# Designing a minibinder for a charged site on a DUF4806 protein

The site on this DUF4806 domain-containing protein from Macrosiphini poses two chemical problems. Its flexible, positively charged side chains need partners that can compete with water, while its small nonpolar patch offers little surface to bury.

Target sequence: MTFNQKELSIIKLDVIKNQELLTEVIDRSRLQVIENSFDRSKIDMPLLNMDQFNAIEENDEQKQLLAHTIRRLRKSFDAKRTTYQIMKMVIDNRLAEGLNMGGKRGGKRAFGRLAICTLIIDAVKDFFPNESILVIKTYMSDWLKQAPKRK

Starting binder: PSLKDIIFILKLLLPVANFIKDLEKNLKNGKEPSDEDDDDIDSYDDWFDIIDEVEFDEDDPLDRRVKKAIRKVRKKFEKVKKKYKKKKKKRRR

Backbone model:
Amino acid sequence: MTFNQKELSIIKLDVIKNQELLTEVIDRSRLQVIENSFDRSKIDMPLLNMDQFNAIEENDEQKQLLAHTIRRLRKSFDAKRTTYQIMKMVIDNRLAEGLNMGGKRGGKRAFGRLAICTLIIDAVKDFFPNESILVIKTYMSDWLKQAPKRK
Amino acid sequence: PSLKDIIFILKLLLPVANFIKDLEKNLKNGKEPSDEDDDDIDSYDDWFDIIDEVEFDEDDPLDRRVKKAIRKVRKKFEKVKKKYKKKKKKRRR
């Protein structure tokens, strides 16, 4: 009576599996084309202005490239120094003066809401898994605050 | 928040409270606003925004006490910050 539902479930699983394999092939081919299109445009760091910053925020492939580049960095002695090292690598000091974590003052942009902020937090967590996000965000806020004093 | 987070929060609340006390004292004594005070105010504003993202368990007595301490320090900070900014505007006229 209903043995066809078991056969249909097996066929459905096969279709889903084939769709996943095809998606993976397309994604690999797309990544190769994107790398060839952006292979000549390595991410210039530190980011100097909001236009470069926005370009990365709007582009998933650029965000993946940034995340990869950050993880190639040799971690420092502790999470604080590593956070500062990554922030310095990614963000020019003049760009940093236009940012704070909350974005509530002075026309500054909310860095804490951006994917780039999350990518940096994730990288620090990979280096120091026991470090809390609260602490890492505090280090980032401190680094941004120091921007005017660094020049 | 973990116990480590609570300890970290409490360690930062003390310098903020001391800054507020010193800023209020300087306002009473007529000391002129400084760029360093502006920078410290901005930093503590950011820190309170970060703290606002922390989820506290209202059923946990420790969490309630920490949240209350944060709120108390923040209220004083906002009050003194308003006085500071008002004085800074008057000095520019």

All structures and binding outcomes described here are computed, not measured. The three-helix binder has 93 residues, so every residue numbered 100 or above is the target's. Initially, helix 1 lies against Leu134, Val135 and Thr138, while acidic helix 2 meets the Asn100–Arg105 loop, Lys137 and Lys145.

## 1. p.Asp39Asn, p.Asp49Asn, p.Val54Tyr

In a word, the predicted outcome is worse. The variant cannot be placed reliably on the target. The amides remove two negative charges from helix 2, including the Asp49 partner of Lys104, and tyrosine adds bulk where loop residue Val54 meets Leu134. Either could be responsible.

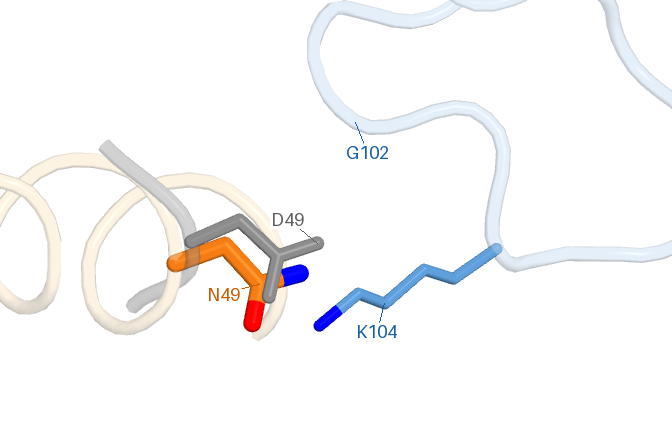
p.Asp49Asn beside target Gly102 and Lys104, with the old side chain gray, the new one orange and target residues blue. Throughout, dashed lines are the polar contacts of just the one model drawn; a bond that most other predictions lack is treated as absent in the text.

## 2. p.Asp5Thr, p.Asp42Gln

This variant is dropped, as it is predicted to bind less well. Its position on the target is uncertain. In the running best, Asp5 hydrogen-bonds to Ser132 and Asp42 forms a salt bridge with Arg105, which neutral glutamine cannot reproduce.

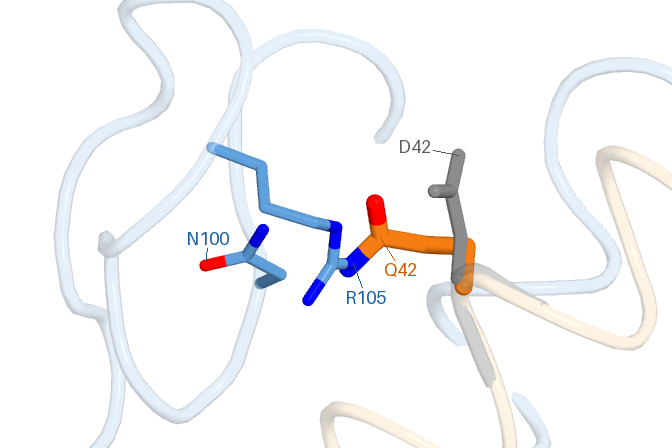
p.Asp42Gln, overlaid on the earlier pose, with target Asn100 and Arg105.

## 3. p.Asp46Ser, p.Asp49Glu

These two changes to helix 2 bring a decline in predicted binding. No dependable binding arrangement emerges. Glutamate preserves the charge facing Lys104, so suspicion falls more on losing Asp46, which lies against Asn100 and hydrogen-bonds to the Met101 backbone.

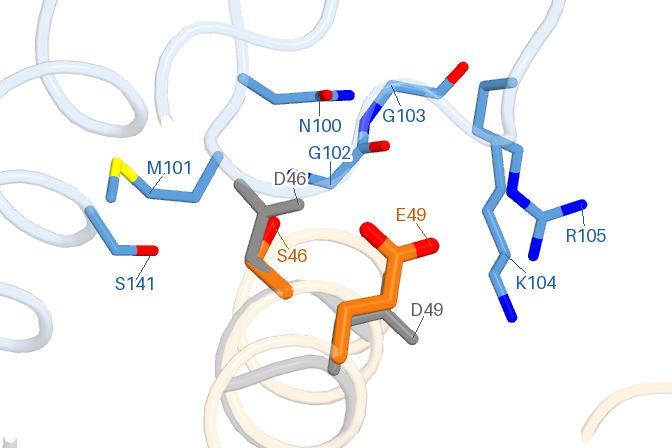
p.Asp46Ser and p.Asp49Glu with target Asn100–Arg105 and Ser141.

## 4. p.Lys4Thr, p.Ser43Asp, p.Asp45Gln, p.Asp46Asn

On this prediction, the four mutations would make binding weaker. The complex is too uncertain to assign contacts. An acid added near Lys145 evidently does not offset the other changes, which include neutralizing Asp45, a partner of Arg105, and Asp46. The starting design remains the running best.

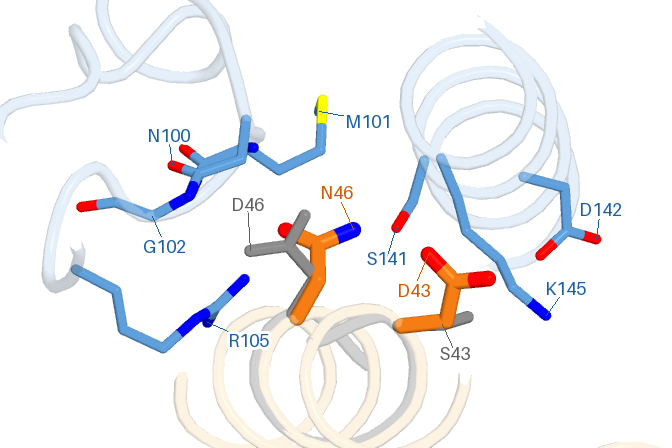
p.Asp46Asn and p.Ser43Asp, overlaid on the earlier pose, near target Asn100, Met101, Arg105 and Lys145.

## 5. p.Asp42Glu, p.Ser43Lys, p.Lys81Glu

In this variant, the modelled interaction is greatly strengthened, and all three mutations are carried forward. Position 42 switches from Arg105 to salt bridges with both Lys108 and Lys145, while Glu81 on helix 3 takes over Arg105. Asp39 also pairs with Lys145, whereas Lys43 only grazes the target. Engaging more basic residues at once probably explains the gain.

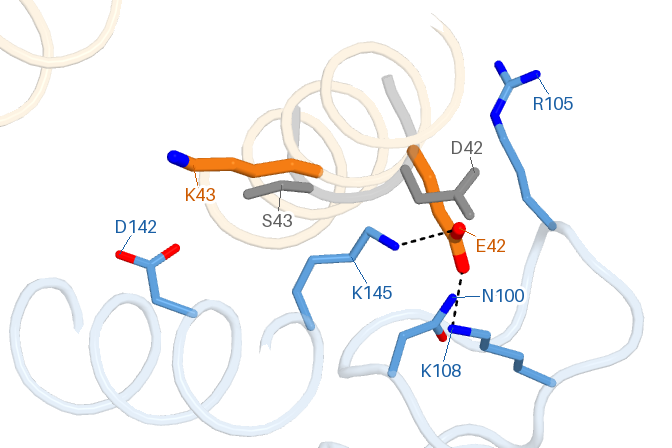
p.Asp42Glu and p.Ser43Lys near target Arg105, Lys108, Asp142 and Lys145.

## 6. p.Asp45Ser, p.Lys85Asp

With this pair introduced, predicted affinity rises, giving a new running best. Ser45 gives up a salt bridge to Arg105, but on helix 3, Asp85 forms one where lysine had placed a like charge. Relief of that repulsion plausibly outweighs the loss of Trp47 contacts with Thr138 and Asp142. Glu42 also gains a hydrogen bond to Asn100.

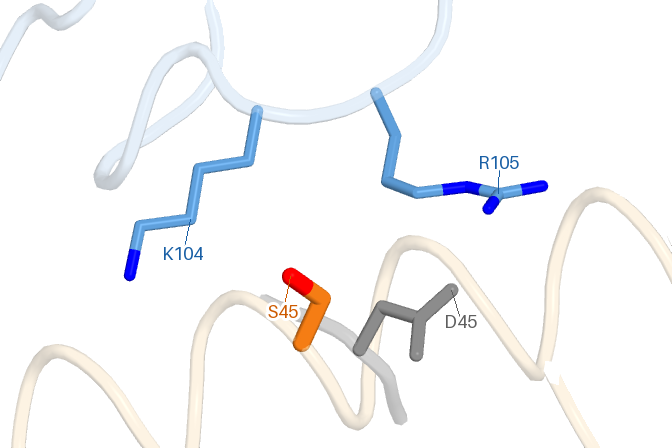
p.Asp45Ser beside target Lys104 and Arg105.

## 7. p.Pro1Ala, p.Lys4Arg, p.Trp47Tyr

The prediction for this trio is better binding, and it becomes the running best. Arg4 on helix 1 pairs with Glu131 and hydrogen-bonds to the Asn130 backbone, where lysine made only a glancing contact. Tyr47 on helix 2 restores contact with Thr138 and a hydrogen bond to Asp142. Both may contribute, while position 1 stays off the interface.

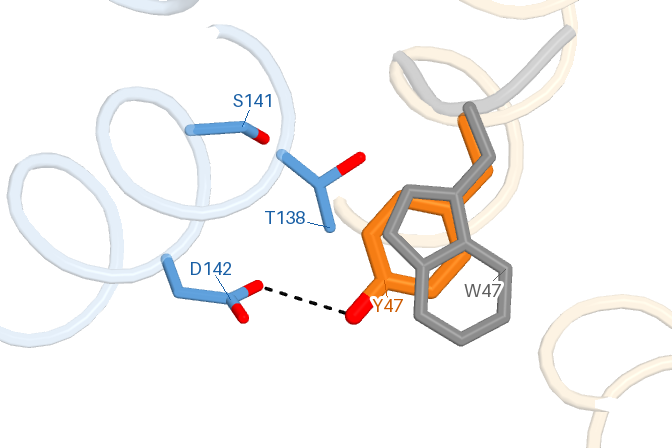
p.Trp47Tyr with target Thr138, Ser141 and Asp142.

## 8. p.Glu42Asp, p.Ile51Phe

This variant is set aside, with far poorer predicted binding. Asp42, one methylene shorter, retains Asn100 and Lys108 but loses Arg105 and Lys145, and the Asp39–Lys145 salt bridge also disappears. New packing of Phe51 against Leu134 apparently cannot compensate.

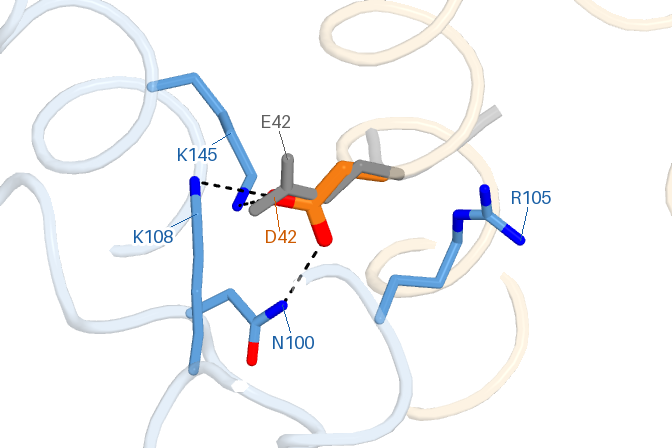
p.Glu42Asp among target Asn100, Arg105, Lys108 and Lys145.

## 9. p.Asp5Ser, p.Asp39Glu, p.Ile50Ser

Making these three changes produces a steep decline in computed binding. Ser5 keeps the hydrogen bond to Ser132 but leaves Leu134, and Glu39 touches Lys145 without forming a salt bridge. On helix 2, Ser50 loses Met101, whose nonpolar side chain is a poor match for a small hydroxyl group. The cost may be shared among all three.

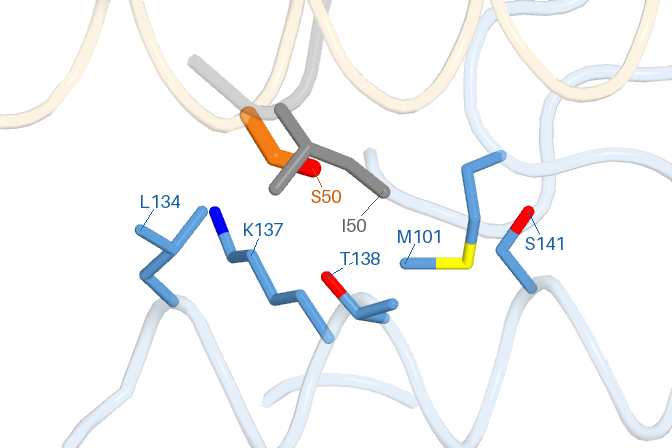
p.Ile50Ser near target Met101, Leu134 and Lys137.

## 10. p.Glu42Asn, p.Asp46Arg, p.Arg74Tyr, p.Glu81Ser

These mutations are expected to make binding much weaker. No credible placement is found. Although tyrosine removes a like charge near Lys104, the variant sacrifices three interface acids and points an arginine toward the basic loop, probably spoiling the charge match.

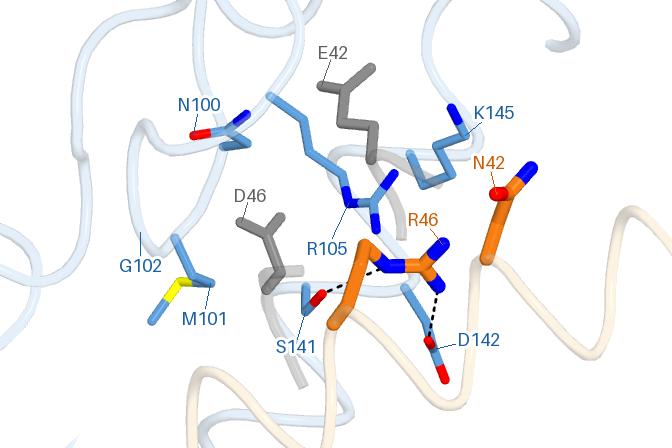
p.Asp46Arg and p.Glu42Asn near target Asn100, Met101, Arg105 and Lys145.

## 11. p.Arg4Lys, p.Phe8Thr, p.Glu42Asp, p.Arg65Ala

Here the modelled interaction is greatly weakened. On helix 1, Lys4 lacks the salt bridge to Glu131, and the smaller Thr8 no longer reaches Thr138. Asp42 again loses Lys145, although Asp40 replaces Asp39 as a partner for that lysine. Position 65 makes no stable contact, so the three shortened interface residues are likelier causes.

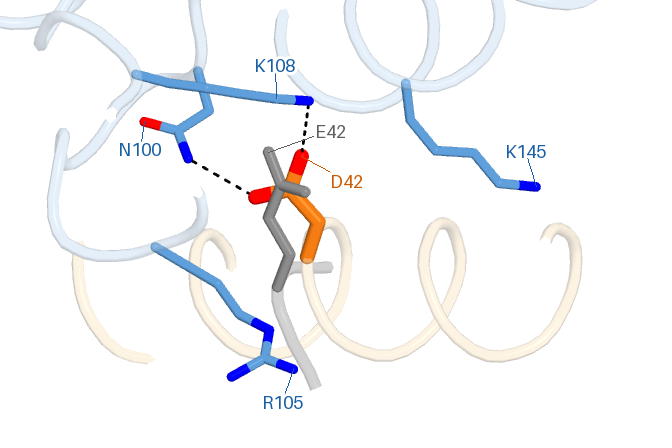
p.Glu42Asp with target Asn100, Arg105, Lys108 and Lys145.

## 12. p.Ile41Leu, p.Asp49Glu, p.Asp52Ala, p.Asp63Gln

With these four introduced, computed affinity rises, and all join the running best. Leu41 lies against Arg105 as isoleucine did, and Glu49 trades a salt bridge with Lys104 for packing along Gly102 and Lys104. Positions 52 and 63 remain off the target. Asp46 gains a hydrogen bond to Ser141 and Arg74 no longer sits close to Lys104, but the contacts offer no clear single cause.

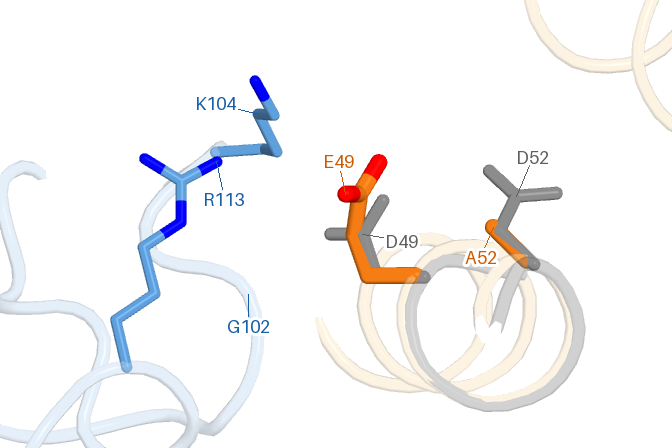
p.Asp49Glu and p.Asp52Ala with target Gly102, Lys104 and Arg113.

## 13. p.Asp5Pro, p.Leu41Phe, p.Glu42Asp, p.Glu49Asp

In short, predicted binding is worse. Pro5 forfeits the hydrogen bond to Ser132 and may distort helix 1, while Ile50 slips off Met101. Phe41 still meets Arg105, Asp49 regains its salt bridge with Lys104, and Asp42 this time holds both Lys108 and Lys145. Preserving those ion pairs is evidently not enough.

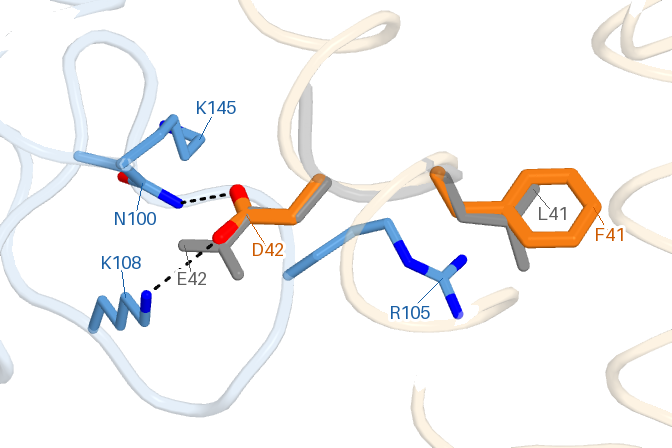
p.Glu42Asp and p.Leu41Phe near target Asn100, Arg105, Lys108 and Lys145.

## 14. p.Phe8Ile, p.Glu42Asp, p.Glu58Asp, p.Arg92Ser

This variant is not retained, being predicted to bind less tightly. Ile8 covers Leu134 and Val135 but misses Thr138. Asp42 loses Arg105 and Lys145, and the Asp39–Lys145 and Tyr47–Asp142 links break. Positions 58 and 92 make no lasting contact, which points to reduced reach at 8 and 42.

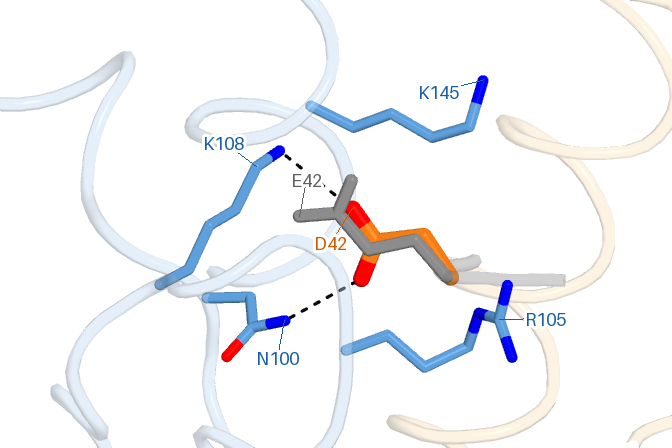
p.Glu42Asp beside target Asn100, Arg105, Lys108 and Lys145.

## 15. p.Leu12Ala, p.Asp38Trp, p.Asp85Gln

These changes lead to a large decline in predicted binding. Neutral Gln85 cannot sustain the salt bridge to Arg105, Trp38 only brushes that arginine, and Leu41 loses its packing there. Ala12 gives up a marginal contact with Thr138. A looser hold on Arg105 is a plausible cause, though the mutations are not separated.

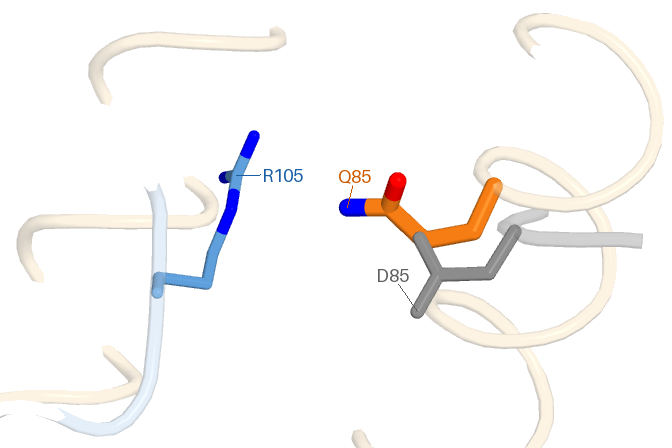
p.Asp85Gln beside target Arg105.

## 16. p.Phe8Tyr, p.Asp38Glu, p.Ile50Ala

According to the prediction, these mutations would weaken binding, so the running best is unchanged. Tyr8 keeps the ring's contacts and adds a hydrogen bond to Thr138, and Glu38 gains a salt bridge with Arg105. Ala50, however, loses Met101, as serine did in round 9. That nonpolar contact may be worth more than both polar additions.

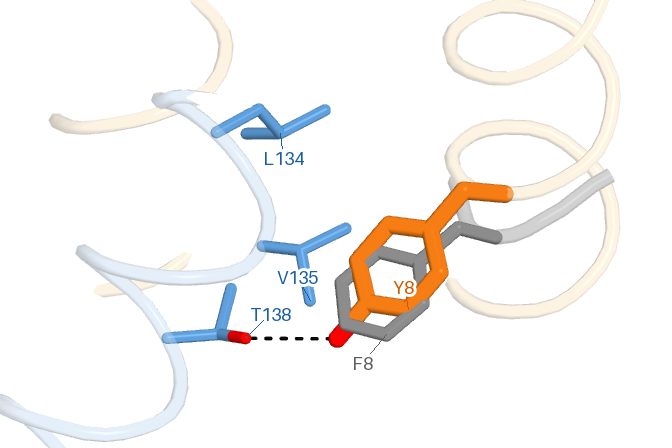
p.Phe8Tyr with target Leu134, Val135 and Thr138.

## The final design and what the target favors

The best design overall comes from round 12 and combines the mutations of rounds 5, 6, 7 and 12. It is predicted to bind far better than the start, with a confidently modelled interface.

Final binder: ASLRDIIFILKLLLPVANFIKDLEKNLKNGKEPSDEDDDDLEKYSDYFEIIAEVEFDEDDPLQRRVKKAIRKVRKKFEKVEKKYDKKKKKRRR

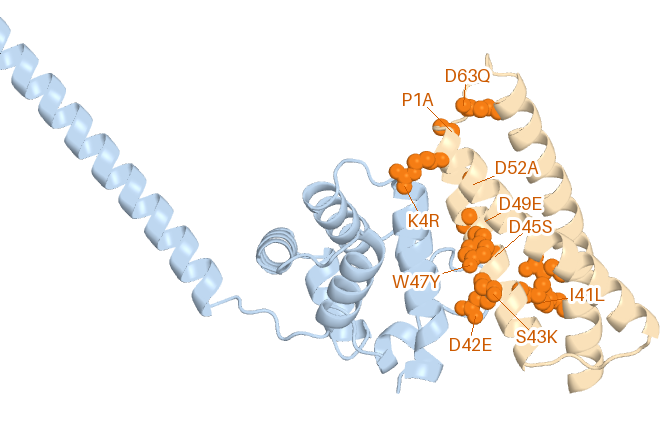
The final complex, with the target pale blue, the binder pale orange and side chains that differ from the start as orange spheres.

Every round changes several residues, so preferences at single positions are inferences. The predictions favor acids placed to engage the target's basic groups: Glu42 between Lys108 and Lys145, Asp39 at Lys145, and Glu81 and Asp85 at Arg105. They also favor Asp46 against the Met101–Gly102 backbone. Not every acid needs a salt bridge, since Ser45 and Glu49 serve through packing.

On the neighboring helical surface, the predictions favor an aromatic Phe8 across Leu134, Val135 and Thr138, with Ile9 and Val54 also on Leu134, and a bulky nonpolar Ile50 against Met101 and Lys137. Polar partners complete the interface: Arg4 for Glu131, Asp5 for Ser132 and Tyr47 for Asp142.

The changes to avoid, on these predictions, are placing positive charge beside Arg105, neutralizing the acids at 42, 46, 81 or 85, replacing Asp5, and shrinking the side chains at 8, 42 or 50.